Q: The target is a bacterial YCII-related domain-containing protein: MQFLIFLYDATDAGAQERRARIRPDHLKRAEHFQHANHLLIGGALLNDAGDVIGSAAAIQFDTRAELDEWFNTDPYKLGNVWARMEVHNFRVAPHYNIQPIIKETH

The starting binder is a nanobody: EVQLVESGGGLVQPGGSLTLSCAASGSDLSIMMMAWYRQAPGKKRELVAGIFETGVTVYMDSVKGRFTISRDNAKNSVYLQMNSLRAEDTAVYYCAAEDDTPSLKLYWGQGTLVTVSS

Predicted structure:
């Protein structure tokens, strides 16, 4: 199942500092999911002024429940960087080279 | 397999202190995200504190300034120092770990009970 997701940051005065502090751990976890072909694309969501207001991604899992678990265990969620996730069921256009999820047995 | 064993729970008066310990076997904790969760009777399990591979720590708002998570990689252990305990901190406390794979699997200990009561 493929999803297009928007992850909106918390808006309190400390939110940007928390994002910067937690970002190395977030990116390391994101790299693992990208290497397993879960995370298809990810990046910062920007306002018109170019300020970061969240994240957006195209991501694939076998179930919606796995997506929810990924969100609830992400360093940005645990560290109160992401306040909420907006989820859309998604289908990537045929001309993109989307690889199947790699099932590791480590 | 990763196994987590909590200890240090007990009965304590309001305003008291307690240290929880979580010893791991079957894997190297230095490459894992570690967390303490708690579950009060009739409530959902909630994150209390976490420590990431980098050593960055996170806390739920109600425990900030009172609780401290720490890791000792030489002892393959994680700790939760709990100060200024309140009745609302009464719960079963669980140690949890997530390894560095895209498995989404959390490993859980069996829990240790903390009771804050006069």
């Amino acid at each position: 199942m493929q999803f297009l997701i928007f992850l909106y940051d918390a808006t309190d005065a400390g939110a940007q500092e928390r994002r910067a502090r937690i970002r190395p751990d977030h990116l390391k976890r994101a790299e693992h999911f990208q290497h397993a072909n879960h995370l298809l694309i990810g990046g910062a969501l920007l306002n018109d002024a170019g300020d970061v207001i969240g994240s957006a991604a195209a991501i694939q899992f076998d179930t919606r429940a796995e997506l929810d678990e990924w969100f609830n265990t992400d360093p940005y969620k645990l560290g109160n960087v992401w306040a909420r996730m907006e989820v859309h069921n998604f289908r990537v256009a045929p001309h993109y080279n989307i690889q199947p999820i790699i099932k590791e047995t480590h | 397999e990763v196994q987590l064993v909590e200890s240090g729970g007990g009965l304590v008066q309001p305003g008291g202190s307690l240290t929880l310990s979580c010893a791991a076997s079957g894997s190297d904790l230095s490459i894992m995200m570690m967390a303490w969760y708690r579950q009060a009777p009739g409530k959902k399990r909630e994150l209390v504190a976490g420590i990431f591979e980098t050593g960055v720590t996170v806390y739920m708002d109600s425990v900030k300034g009172r609780f401290t998570i720490s890791r000792d990689n030489a002892k393959n252990s994680v700790y939760l120092q709990m100060n200024s305990l309140r009745a609302e901190d009464t719960a079963v406390y669980y140690c949890a770990a997530e390894d560095d794979t895209p498995s989404l699997k959390l490993y859980w200990g069996q829990g240790t009970l903390v009771t804050v009561s006069s």

How does it sit?

A: All structures and outcomes here are computed, not measured. Numbering runs sequentially along each chain, without an antibody scheme. The site is mostly helical. The binder's CDR2 loop meets target R21, I22, D25, K28, P75, L78 and G79, while CDR3 reaches the stretch from R29 to A36 and a patch around F61 and W70.

Q: What does V58->G do?

A: Binder V58, in CDR2, rests against target L78 and G79. The substitution is predicted to be very harmful, so the start remains the parent, the best design so far. No reliable pose emerges; removing the side chain probably leaves a hydrophobic gap.

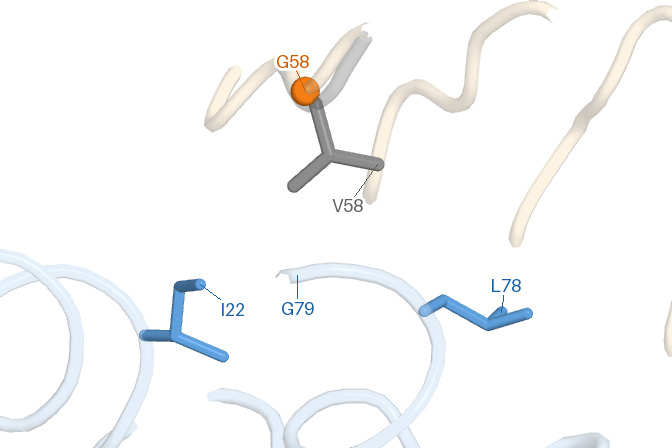
V58->G overlaid on the parent's pose near target I22, L78 and G79, with the old side chain gray, the new residue orange and target residues blue. Only one of the repeated predictions is pictured each time, with dashes for its possible hydrogen bonds; some don't hold up in repeat predictions, and the text doesn't count them.

Q: And T54->S?

A: Binder T54 leans on target D25 and hydrogen-bonds to it through backbone and side chain. Predicted affinity is higher, and this mutant becomes the parent. Serine keeps the bonds without the packing, so shedding the methyl may let the hydroxyl settle more comfortably.

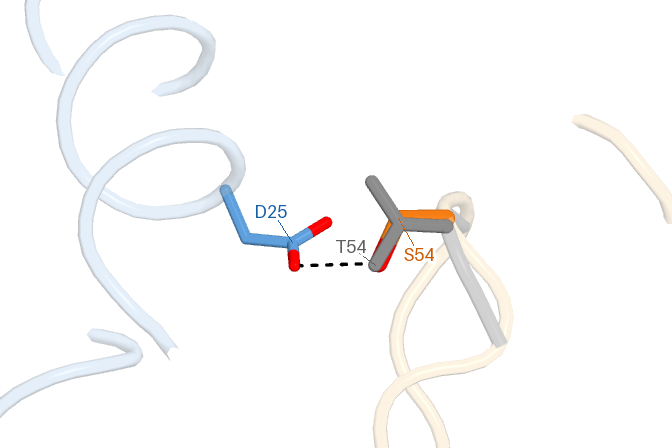
T54->S beside target D25.

Q: What about E98->S?

A: Binder E98, in CDR3, forms a salt bridge with target R29. The substitution is predicted to be harmless but is not kept. Serine makes no lasting contact, suggesting the bridge adds little on balance.

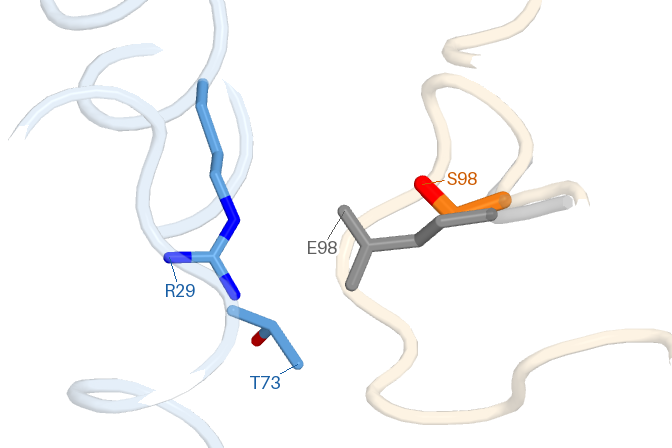
E98->S with target R29 and T73.

Q: How does L104->R fare?

A: Binder L104 nestles among target F33, F61, E66, E69 and W70. This mutant is expected to be a weaker binder. Arginine lies against target H32 and F33, close to R29, while binder D100 and P102 lose contacts. Repulsion between the arginines and lost hydrophobic packing are likely causes.

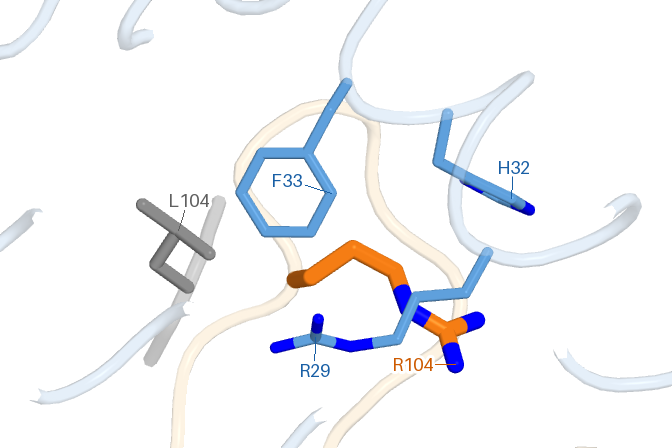
L104->R near target R29, H32 and F33, with the parent overlaid on the mutant's pose.

Q: What happens with V58->P?

A: This replaces the valine touching target L78 and G79. Predicted affinity is far lower. The binder cannot be placed confidently; proline may distort the strand that carries position 58.

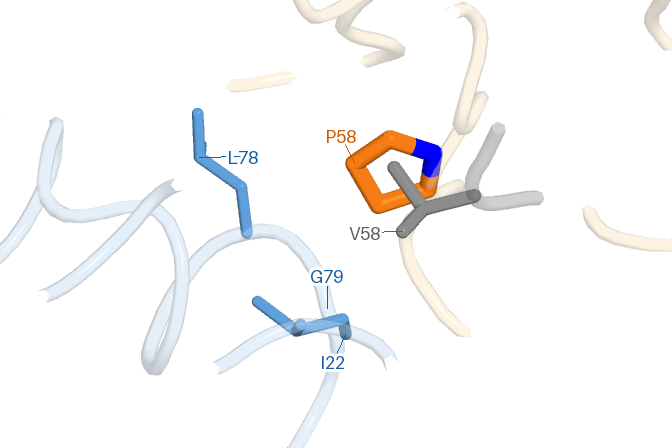
V58->P with target I22, L78 and G79.

Q: And M33->Y?

A: Binder M33, in CDR1, also touches target L78. Tyrosine is predicted to diminish binding sharply. It still reaches L78, but binder V58 no longer does, so the bulky ring may crowd this shared spot.

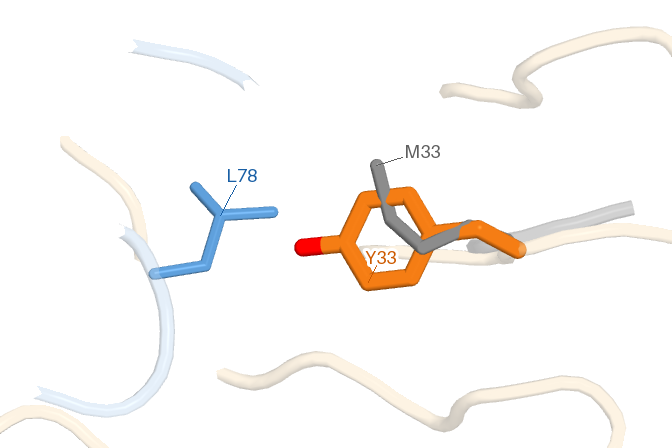
M33->Y beside target L78.

Q: What does L106->H do?

A: Binder L106, in CDR3, rests on target T73. Predicted affinity is about the same, and the parent stays. Histidine keeps that contact and adds packing and a hydrogen bond to target E69, perhaps just repaying the cost of taking polar groups out of water.

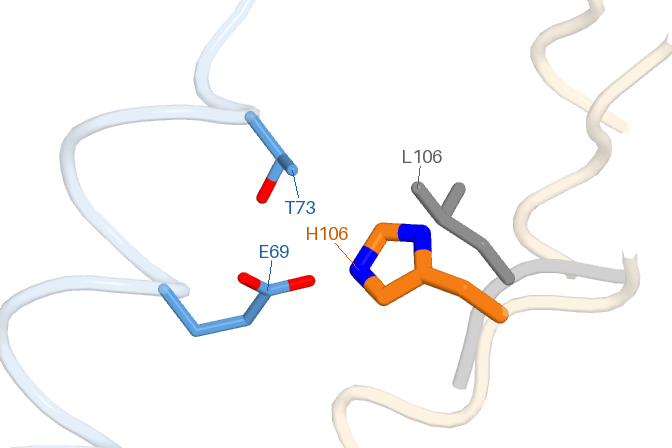
L106->H with target E69 and T73.

Q: How about M33->V?

A: The methionine lies against target L78. Valine is predicted to be harmless but is not adopted. It only grazes L78, and binder S54 loses its backbone bond to target D25. Position 33 seems to tolerate a smaller side chain better than a larger one.

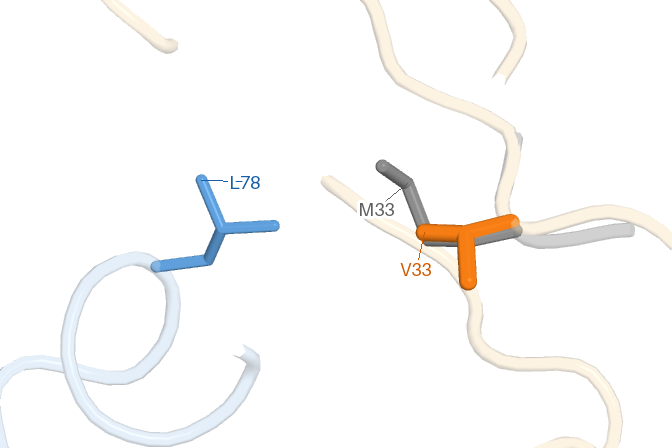
M33->V beside target L78.

Q: And F52->I?

A: Binder F52, in CDR2, sits among target I22, D25, P75 and L78. The mutant is expected to be a much weaker binder. It has no dependable pose; a branched chain probably cannot fill the space of a flat ring.

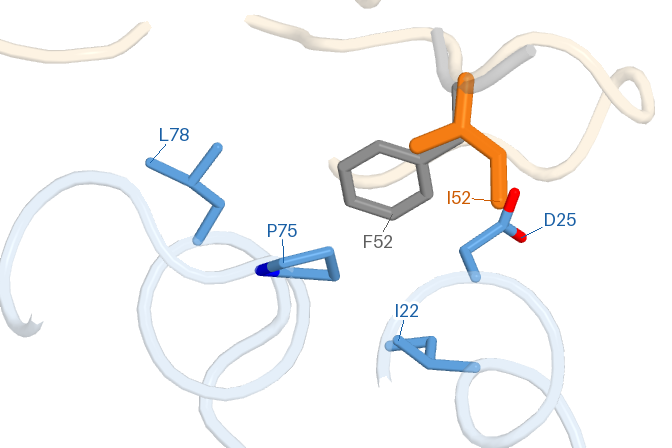
F52->I overlaid on the parent's pose, with target I22, D25, P75 and L78.

Q: What comes of D100->N?

A: In the parent, binder D100 touches target H32 and makes a backbone hydrogen bond to it. Predicted binding is essentially unchanged, so aspartate stays. Asparagine merely brushes target R29 and H32, suggesting that neither the charge nor the bond is essential.

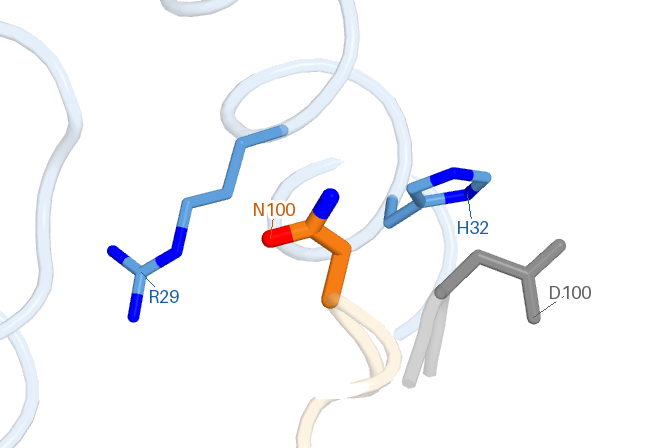
D100->N with target R29 and H32.

Q: What about F52->Y?

A: This adds a hydroxyl to the ring lying among target I22, D25, P75 and L78. It is predicted to be very harmful. The pose becomes uncertain, possibly because the hydroxyl finds neither room nor a bonding partner.

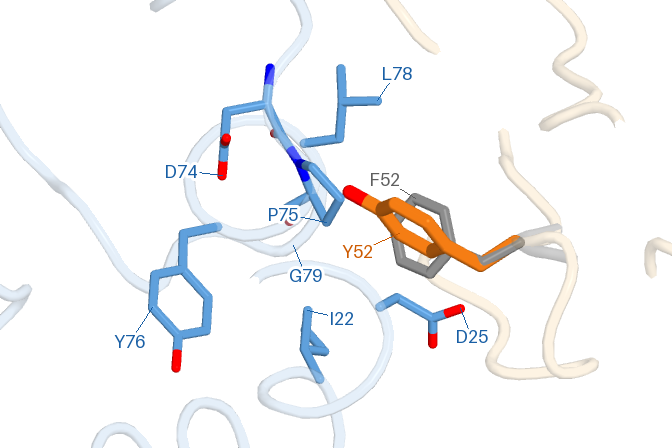
F52->Y overlaid on the parent's pose, with target I22, D25, P75, L78 and their neighbors.

Q: And D100->S?

A: This replaces the aspartate that touches and bonds to target H32. It is predicted to be harmless, and the parent stands. Serine retains the backbone bond without the packing, again suggesting this side chain matters little.

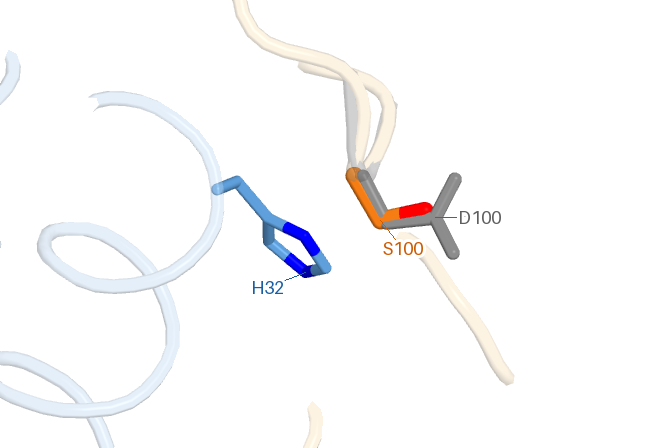
D100->S beside target H32.

Q: How does K105->Y fare?

A: Binder K105, in CDR3, has no persistent target contact. Tyrosine is predicted to boost binding and joins S54 in the parent. It makes no stable contact either, but binder M32 now meets target R29 and H32, binder E98 presses against R29, and binder F52 leaves target I22. The effect may be an indirect shift in seating; the contacts do not settle it.

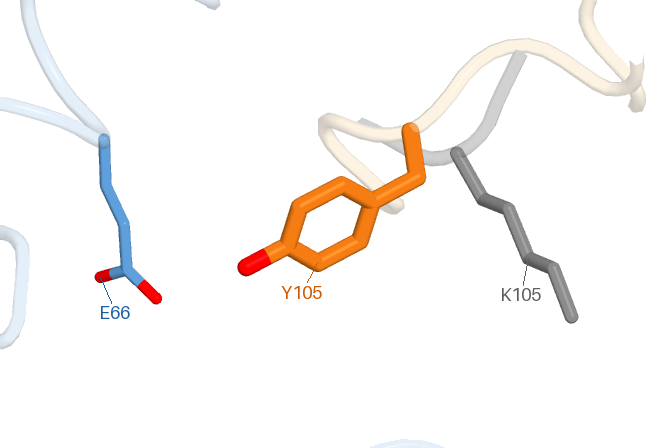
K105->Y with target E66.

Q: What does F52->V do?

A: The binder's ring now rests on target D25, P75 and L78. Predicted affinity is far lower with valine. No trustworthy pose results, and as with isoleucine, hydrophobicity without the ring's shape appears insufficient.

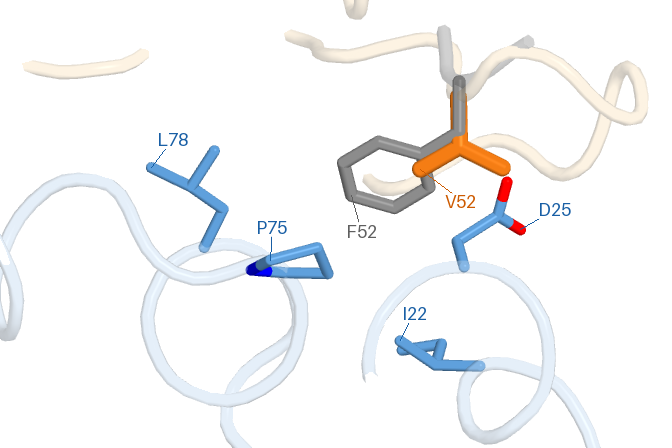
F52->V overlaid on the parent's pose, with target I22, D25, P75 and L78.

Q: And L104->P?

A: The leucine contacts target F33, F61, E66, E69 and W70. Proline is predicted to be helpful and is carried forward. It keeps these partners except F33 and adds a backbone hydrogen bond to target T73. Binder P102 gains a backbone bond to target H38, and binder Y105 settles against target E66 and E69, though some packing on target K28 and H32 goes. Proline may stiffen CDR3 in a suitable shape while keeping the position nonpolar.

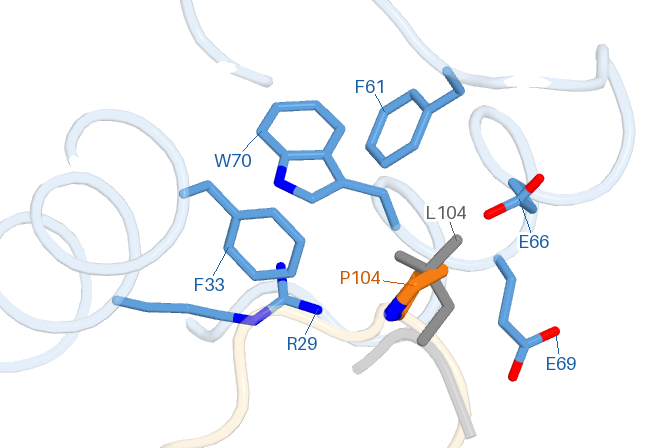
L104->P with target R29, F33, F61, E66, E69 and W70.

Q: How about D28->S?

A: Binder D28, in CDR1, only skims target H106. Predicted affinity hardly moves, so the parent is retained. Serine has no regular contact, consistent with a peripheral position.

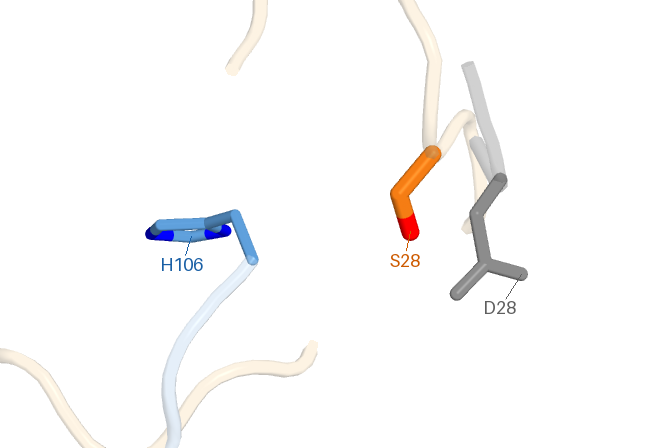
D28->S with target H106.

Q: What happens with E53->N?

A: Binder E53, in CDR2, forms a salt bridge with target K28. The mutant is expected to be a weaker binder. Asparagine just grazes target D25. Binder D100 loses its bond to target H32 and binder T101 its packing on target H106, while binder P104 gains target F33. The likeliest cause is that a shorter, neutral side chain cannot keep the bridge.

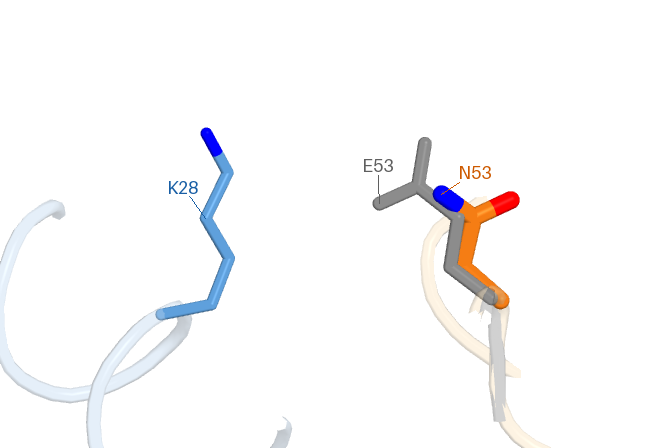
E53->N with target K28.

Q: And D28->Q?

A: This swaps the aspartate at the fringe of target H106. It is predicted to be harmless and is not kept. Glutamine finds no steady partner, and binder T101 stops resting on H106, so this edge probably contributes little.

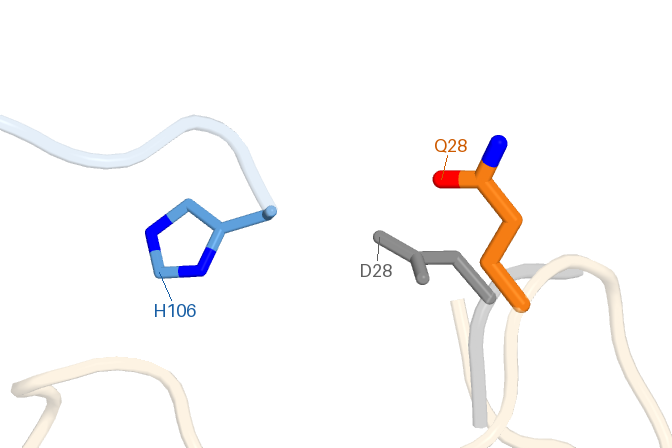
D28->Q with target H106.

Q: Which design comes out best?

A: T54->S + K105->Y + L104->P has a confidently modelled interface and is expected to be a much stronger binder than the start: EVQLVESGGGLVQPGGSLTLSCAASGSDLSIMMMAWYRQAPGKKRELVAGIFESGVTVYMDSVKGRFTISRDNAKNSVYLQMNSLRAEDTAVYYCAAEDDTPSPYLYWGQGTLVTVSS

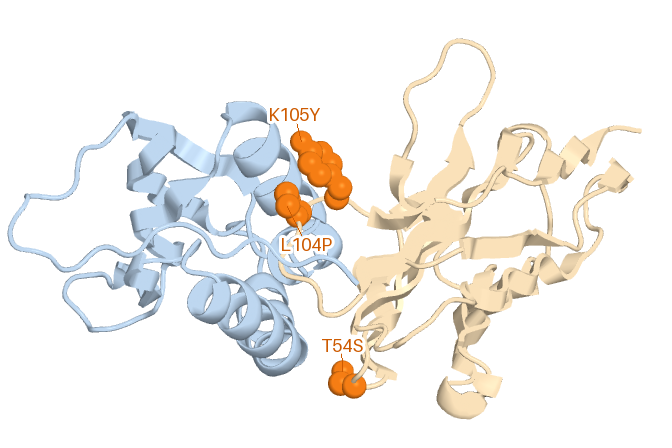
The final complex, with the target pale blue, the binder pale orange and the side chains from T54->S + K105->Y + L104->P as orange spheres.

Q: What does this target want from a binder?

A: The predictions favor a closely fitted hydrophobic cluster around target L78: phenylalanine at binder position 52, valine at 58, and a modest side chain such as methionine or valine at 33. Alongside it, they favor a small hydroxyl side chain at 54 for target D25 and glutamate at 53 for target K28. In CDR3, they prefer compact, nonpolar proline at 104 against target F61 and W70, and tyrosine over lysine at 105. Binder positions 28, 98, 100 and 106 tolerate the polar replacements tried, without predicted gain.

They disfavor reshaping the ring at binder position 52, glycine or proline at 58, a bulky aromatic at 33, losing the acid at 53, and a positive charge at 104.